The site on this DUF1801 domain-containing protein poses a mixed chemical problem. Aromatic and aliphatic side chains from strands and loops lie beside charged residues and glycine-containing loops, so a binder must cover greasy surface without stranding the polar groups around it. The starting design is a helical minibinder of 68 residues.

Target sequence: MVINNKSSVNRISKKIAFEFVLEALISLDPIVKPMFGCHAIYVEEKIIFMLRNRESEPYDNGVWLATSPQYHTSLERELPSMRSIKLFGGGKTKWQNIPMEADDFEESVFKACEMVLNRDI

Starting binder sequence: QPPTADELVAEIERGTASSAVRAVLRRLRRGFGDELRRNGPRQWAKLFRDPDFLRDFQSDLAREERRQ

Backbone model:
Amino acid sequence: MVINNKSSVNRISKKIAFEFVLEALISLDPIVKPMFGCHAIYVEEKIIFMLRNRESEPYDNGVWLATSPQYHTSLERELPSMRSIKLFGGGKTKWQNIPMEADDFEESVFKACEMVLNRDI
Amino acid sequence: QPPTADELVAEIERGTASSAVRAVLRRLRRGFGDELRRNGPRQWAKLFRDPDFLRDFQSDLAREERRQ
């Protein structure tokens, strides 16, 4: 009997950018769905993050936070590298990106995850 | 044959998109937000120029066409 089923395990989550986000949120039992070239992260049926690392439009690569306008100011204080995405016509949107290129990218993403765990967003 | 990026941009811009394309666009809006309503042809071209975005869109479109 041959037990070569390792490939099925590797097939489950192919090429999810920034997989460490899932580890940081594991206690919330996050659900990951492919979303038009990105991966959407859901907690309790609410979309909270979008994970993007594409060749096109690298300015928008990073971890996008699904925010509402009333929280943008406090989030900007806590996450200084955060910026609005450009893909959807510009202007302020609910999608605020922690850019992959930021010097503090991983630190900022862990802070965002901590804020989700604490229900601050 | 799935529609090309150029065909999708043109259909969206002209308001001639099929019911299946419109259904996929509604799912996009639910995921990414209502901001997509402000997209013009330049923004749609940027999105569809990403091969993975286009491939996922075309895959969802094929699924929707089978459902309808």

Every structure and every effect on binding described here is a computational prediction, not a measurement.

## F53Y

F53Y, in the binder's fifth helix, ranks lower than the starting design. Phe53 rests against the target's Phe36, whereas the mutant cannot be placed reliably on the target. The added hydroxyl may be costly to bury in this nonpolar contact.

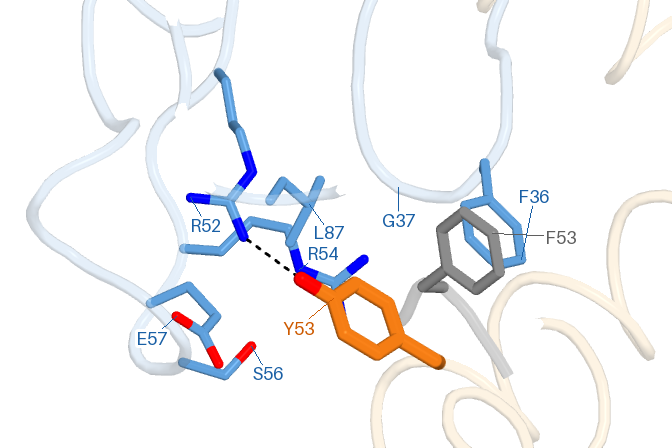
F53Y is shown with the old side chain gray, the new one orange and target residues blue, including Phe36, Gly37 and Arg54. Here and below, any dashes link polar atoms that lie close in one sampled model; a bond that most other predictions lack is treated as absent in the text.

## E35Q

E35Q, in the third helix, is predicted to diminish binding. Glu35 lies against the target's Thr93 and hydrogen-bonds to the backbone of target Lys94. Glutamine keeps the length but drops the charge, which suggests that the carboxylate matters, although the mutant's pose is uncertain.

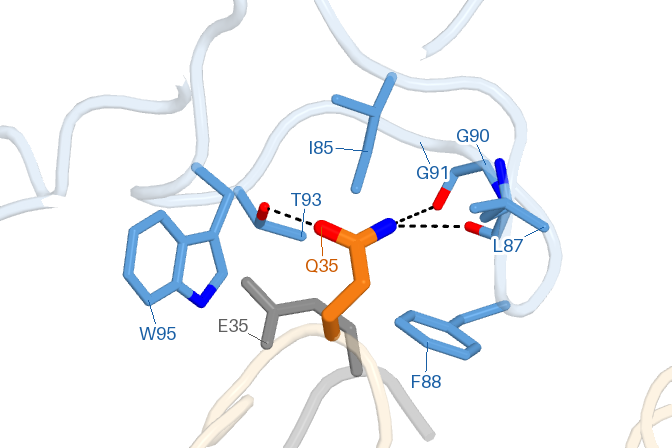
E35Q is shown near target Phe88, Thr93 and Trp95.

## N39L, F53Y and D56N

Together, N39L, F53Y and D56N rank far lower than the start. Asn39, in a binder loop, only grazes the target. Phe53 and Asp56 both contact target Phe36, and Asp56 also hydrogen-bonds to the backbone of target Gly37. No dependable pose emerges, and the loss cannot be apportioned, though F53Y is unfavorable alone.

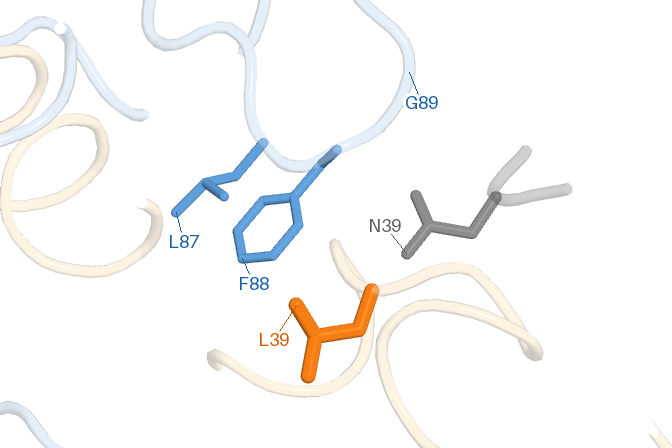
N39L is laid onto the earlier design's pose beside target Leu87, Phe88 and Gly89.

## E35T

With E35T, predicted affinity is lower. Threonine touches the target's Phe88 and Thr93 and hydrogen-bonds to Thr93, but the bond to the backbone of target Lys94 is gone. The new contacts apparently do not make up for the shorter, uncharged side chain.

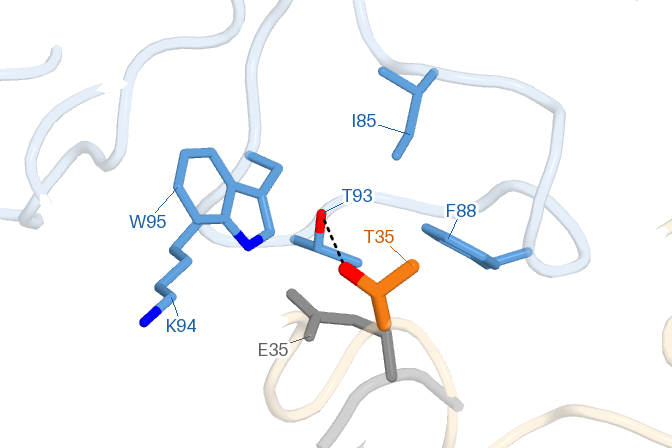
E35T is shown with target Phe88, Thr93 and Lys94.

## E35L

The E35L mutant is predicted to bind more weakly than the start. Its placement is unreliable, but a leucine side chain cannot reproduce glutamate's hydrogen bond to target Lys94, a plausible reason for the decline.

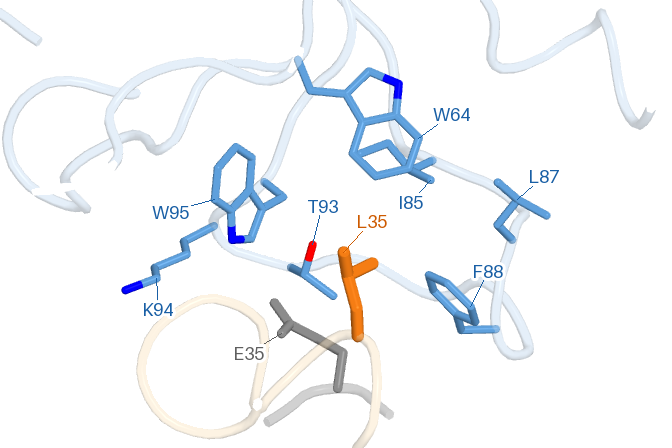
E35L is shown among target Phe88, Thr93, Lys94 and Trp95.

## F32I

With F32I, in the second helix, the modelled interface deteriorates sharply. Phe32 nestles among the target's Met35, Phe36, Met50, Trp64 and Phe88, while its backbone hydrogen-bonds to target Trp95. The mutant has no well-defined pose. A smaller, branched isoleucine probably cannot fill the space that the flat ring occupies.

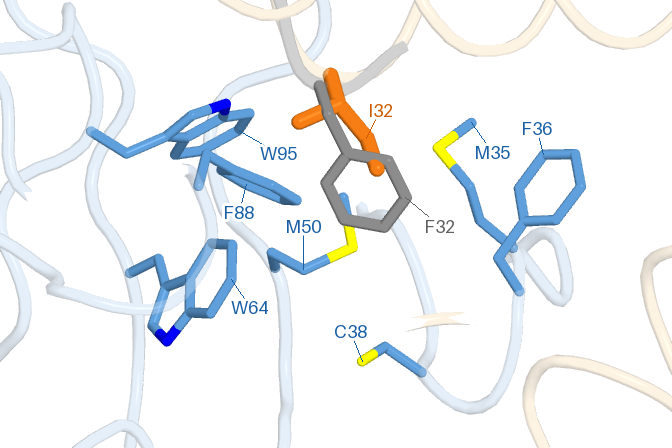
F32I is shown amid target Met35, Phe36, Met50, Trp64 and Phe88.

## N39L

N39L alone is predicted to boost binding and becomes the best design so far. Where asparagine only brushes the target loop from Leu87 to Gly89, leucine settles against target Phe88, probably a better match for that nonpolar ring. Elsewhere, binder Arg27 gains contact with target Phe36, and binder Arg38 loses its hydrogen bond to the backbone of target Gly90. The earlier triple mutant thus concealed a useful change.

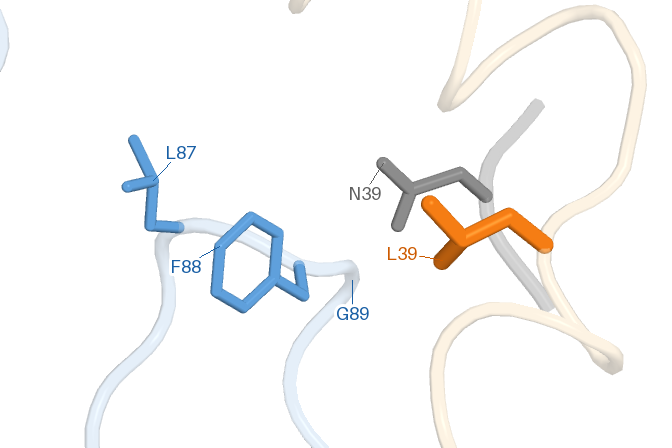
N39L is shown beside target Leu87, Phe88 and Gly89.

## G31I, G40S and D60M

When G31I, G40S and D60M are added, the modelled interface improves, and all three are carried forward. Gly31, in the second helix, scarcely meets the target, but Ile31 leans on target Met35 and makes backbone hydrogen bonds to target Lys94 and Trp95. Met60, in the fifth helix, keeps aspartate's contact with target Phe36 while offering a greasier surface. Loop position 40 makes no lasting contact before or after.

Other contacts shift too: binder Glu35 gains a hydrogen bond to target Thr93, while binder Val24 and Arg27 leave target Phe36. Better nonpolar coverage is a plausible explanation, but no single change can take the credit.

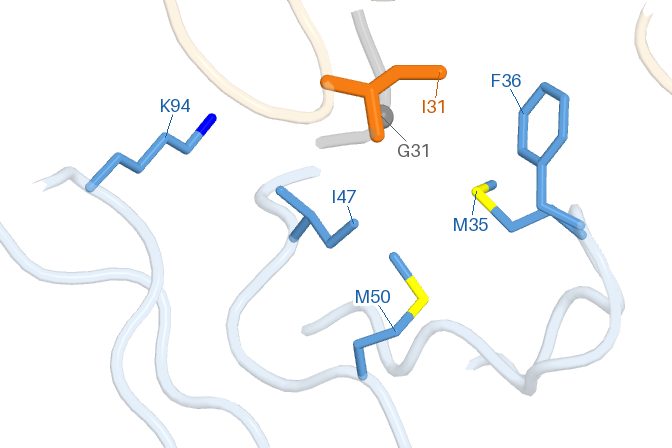
G31I is shown with target Met35, Ile47, Met50 and Lys94.

## E11A

E11A, in the first helix, ranks lower than the best design so far. Neither residue holds a contact with the target, yet the hydrogen bond from binder Glu35 to target Thr93 disappears. The effect is presumably indirect.

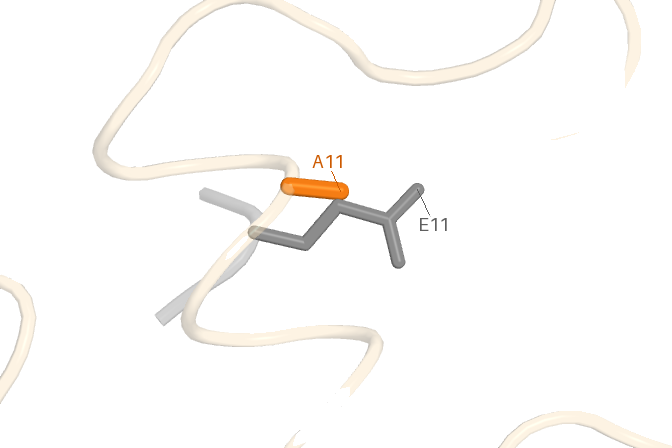
E11A is shown with no target residue near enough to draw.

## L39D, L47E and F53Q

Combining L39D, L47E and F53Q is predicted to diminish binding greatly. The binder's Leu39, Leu47 (in the fourth helix) and Phe53 cover the target's Phe88, Leu87 and Phe36, respectively. The mutant finds no trustworthy pose, probably because charged and polar groups are poor partners for these hydrophobic residues.

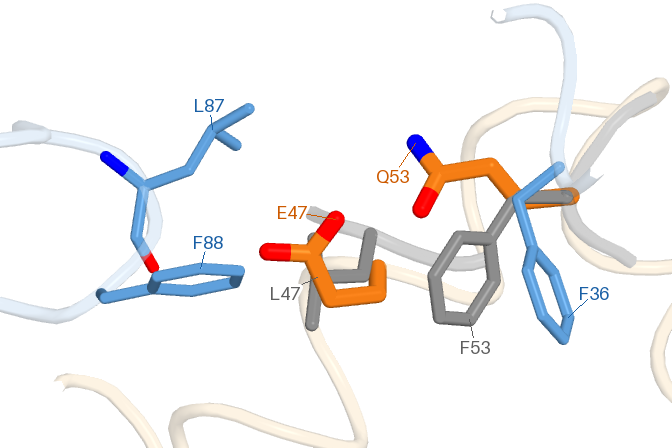
F53Q and L47E are laid onto the earlier design's pose near target Phe36, Leu87 and Phe88.

## L39Y, D52P and F53T

Predicted affinity with L39Y, D52P and F53T is far lower. Besides altering the partners of target Phe88 and Phe36, this mutant removes Asp52, which forms a salt bridge with target Arg54. Proline might also disturb the fifth helix. The pose is uncertain, and these possible causes cannot be separated.

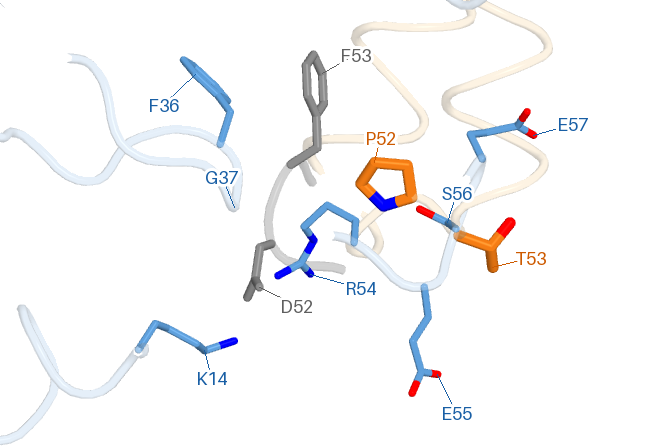
D52P and F53T are laid onto the earlier design's pose near target Phe36, Gly37 and Arg54.

## E65R

The E65R mutant is predicted to bind more weakly. This position, late in the fifth helix, has no stable target contact with either charge. Binder Lys46 gains a salt bridge with target Glu57, and binder Leu47 reaches target Phe88, so the contacts do not explain the decline.

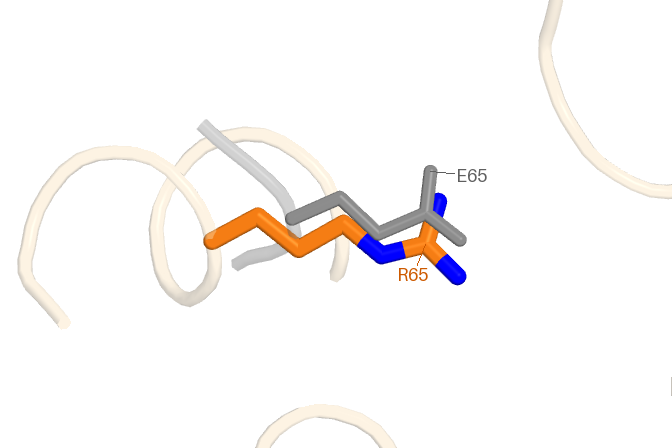
E65R is shown with no target residue within drawing range.

## A10R

A10R, in the first helix, ranks far lower. Neither side chain engages the target, but hydrogen bonds from binder Glu35 to target Thr93 and from binder Asp50 to target Ser56 are lost, while binder Leu47 gains contact with target Phe88. Bulky arginine may disturb the binder's own helix packing.

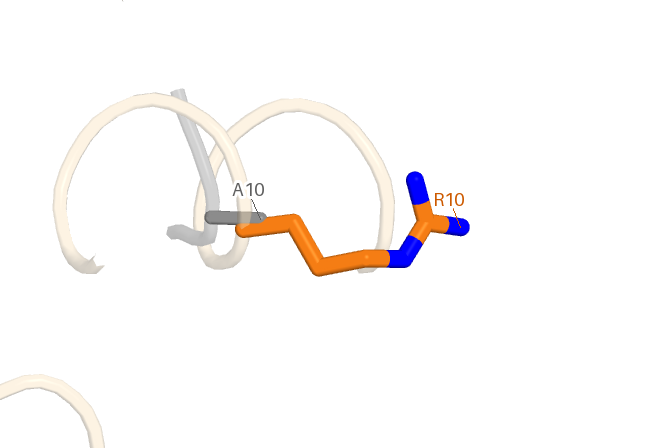
A10R is shown without target residues, none being close enough.

## S19P

S19P leaves predicted affinity about the same and is not kept. Neither serine nor proline makes a persistent target contact from this part of the second helix, consistent with the neutral result.

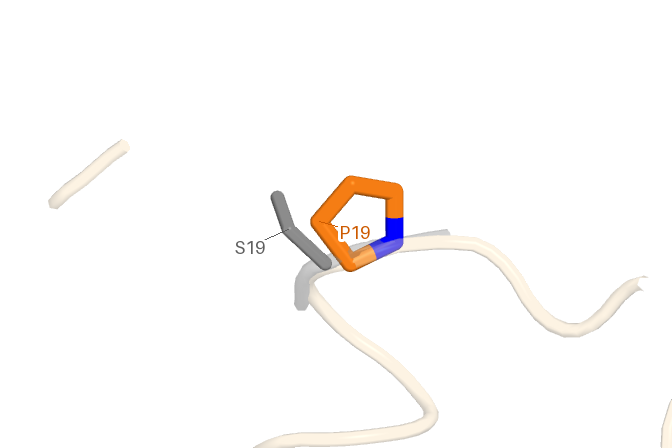
S19P is shown with no target residue close enough to appear.

## V21M

V21M, also in the second helix, ranks higher and becomes the best design so far. Neither residue contacts the target steadily, and the only difference at the interface is that binder Phe32 stops resting on target Trp95. The contacts leave this gain unexplained.

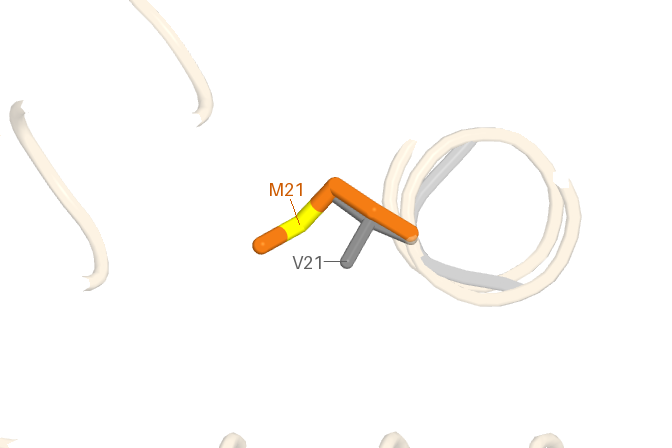
V21M is shown with the target too distant to draw.

## E35D

With E35D, the modelled interface deteriorates. Aspartate still touches target Thr93 but loses glutamate's hydrogen bonds to that residue and to the backbone of target Lys94. Taken with the glutamine, threonine and leucine mutants, this suggests that the position needs both charge and reach.

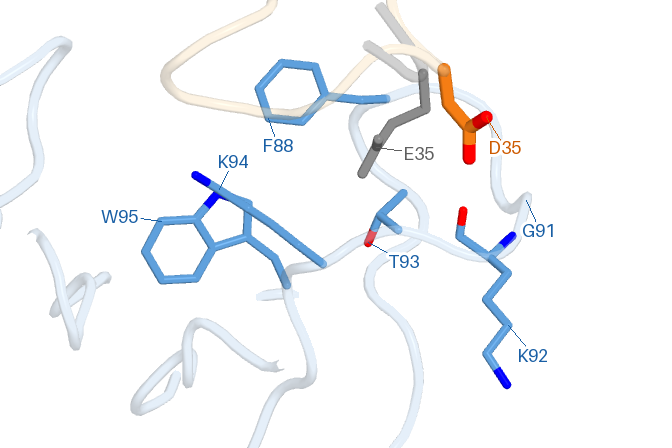
E35D is shown beside target Thr93, Lys94 and Trp95.

## Q43N

Q43N, in the fourth helix, is predicted to diminish binding. Gln43 only skims the target here, while asparagine hydrogen-bonds to the backbone of target Leu87 and Gly89. However, binder Arg30 and Ile31 lose their backbone bonds to target Lys94, and binder Glu35 loses its bond to target Thr93. Engaging one part of the site may pull the binder away from another.

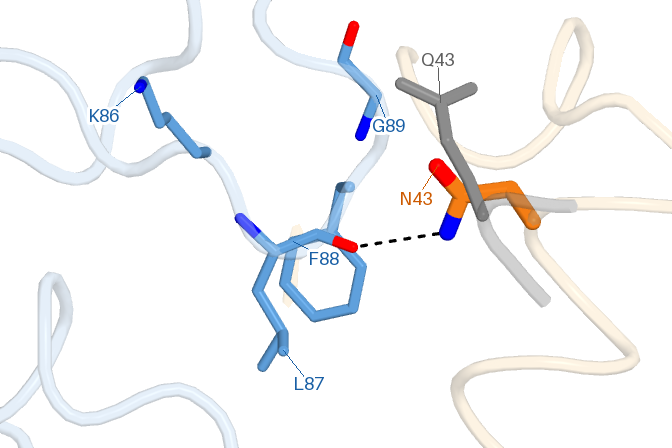
Q43N is shown with target Lys86, Leu87, Phe88 and Gly89.

## V9I, I31G and M60D

The mutant carrying V9I, I31G and M60D is predicted to bind far more weakly. Gly31 gives up isoleucine's packing against target Met35 and the backbone bonds to target Lys94 and Trp95. Asp60 still meets target Phe36, but puts a charge beside the ring. Position 9, in the first helix, stays out of the interface. The result supports Ile31 and Met60 as a pair, though V9I could contribute to the loss.

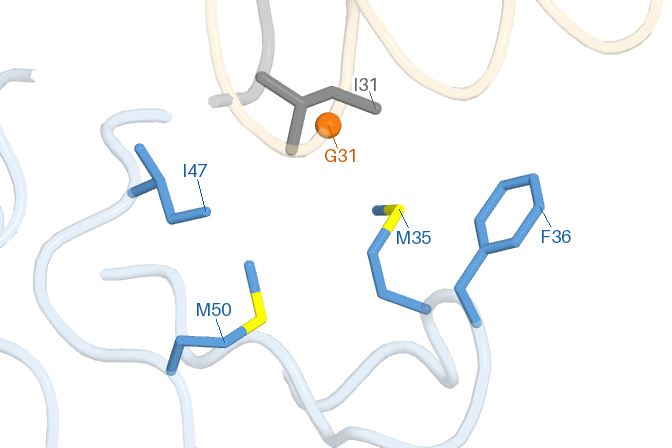
I31G is shown near target Met35, Phe36, Ile47 and Met50.

## L28V

With L28V, in the second helix, predicted affinity is much lower. Valine, like leucine, contacts target Phe36, but binder Arg30 and Ile31 lose their bonds to target Lys94, and binder Glu35 its bond to target Thr93. New contacts from the fourth helix to target Glu57 and Phe88 do not compensate. Valine is shorter and less suited to a helix, so it may shift this whole segment.

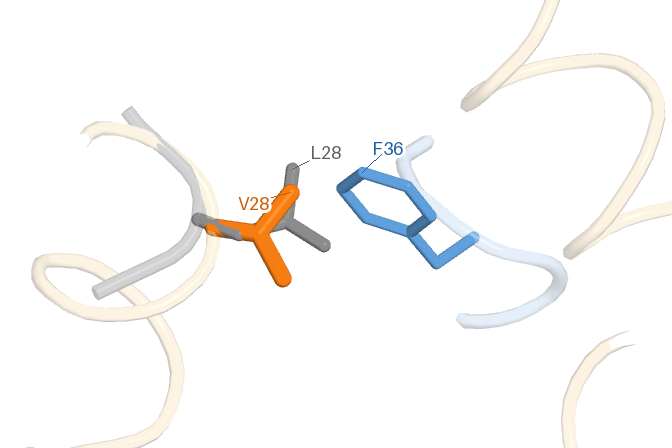
L28V is shown next to target Phe36.

## The resulting design

The best design overall carries V21M, G31I, N39L, G40S and D60M. It ranks far higher than the start, and its interface is predicted with confidence.

Final binder sequence: QPPTADELVAEIERGTASSAMRAVLRRLRRIFGDELRRLSPRQWAKLFRDPDFLRDFQSMLAREERRQ

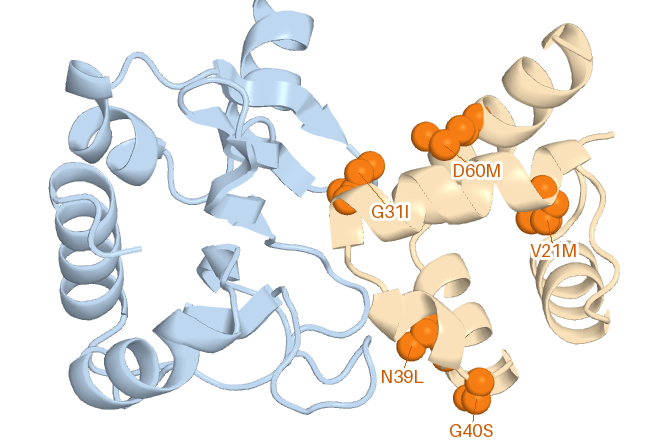
The final complex is shown with the target pale blue, the binder pale orange and the side chains that differ from the start as orange spheres.

## What this target wants

The predictions favor broad nonpolar coverage of the target's Phe36 and Phe88. An aromatic ring at binder position 32 touches both, along with target Met50 and Trp64. Binder Leu28, Phe53, Asp56 and Met60 surround target Phe36, while binder leucines at 36, 39 and 47 cover target Leu87 and Phe88. Binder Ile31 extends the patch to target Met35, although its benefit is never separated from that of Met60.

The favored polar contacts depend on placement. Binder position 35 does best with a full-length glutamate reaching target Thr93 and Lys94, next to backbone hydrogen bonds from binder positions 30 and 31. Binder Asp50 and Asp52 pair with target Arg54, though neither is tested alone.

The predictions disfavor smaller side chains at binder positions 28 and 32, a hydroxyl on Phe53, and polar replacements across the hydrophobic face. They also argue against gaining peripheral contacts at the expense of the bonds to target Thr93 and Lys94, and against treating positions outside the interface as free to vary: the binder ranks higher with Ala10, Glu11, Met21 and Glu65 than with the alternatives tried.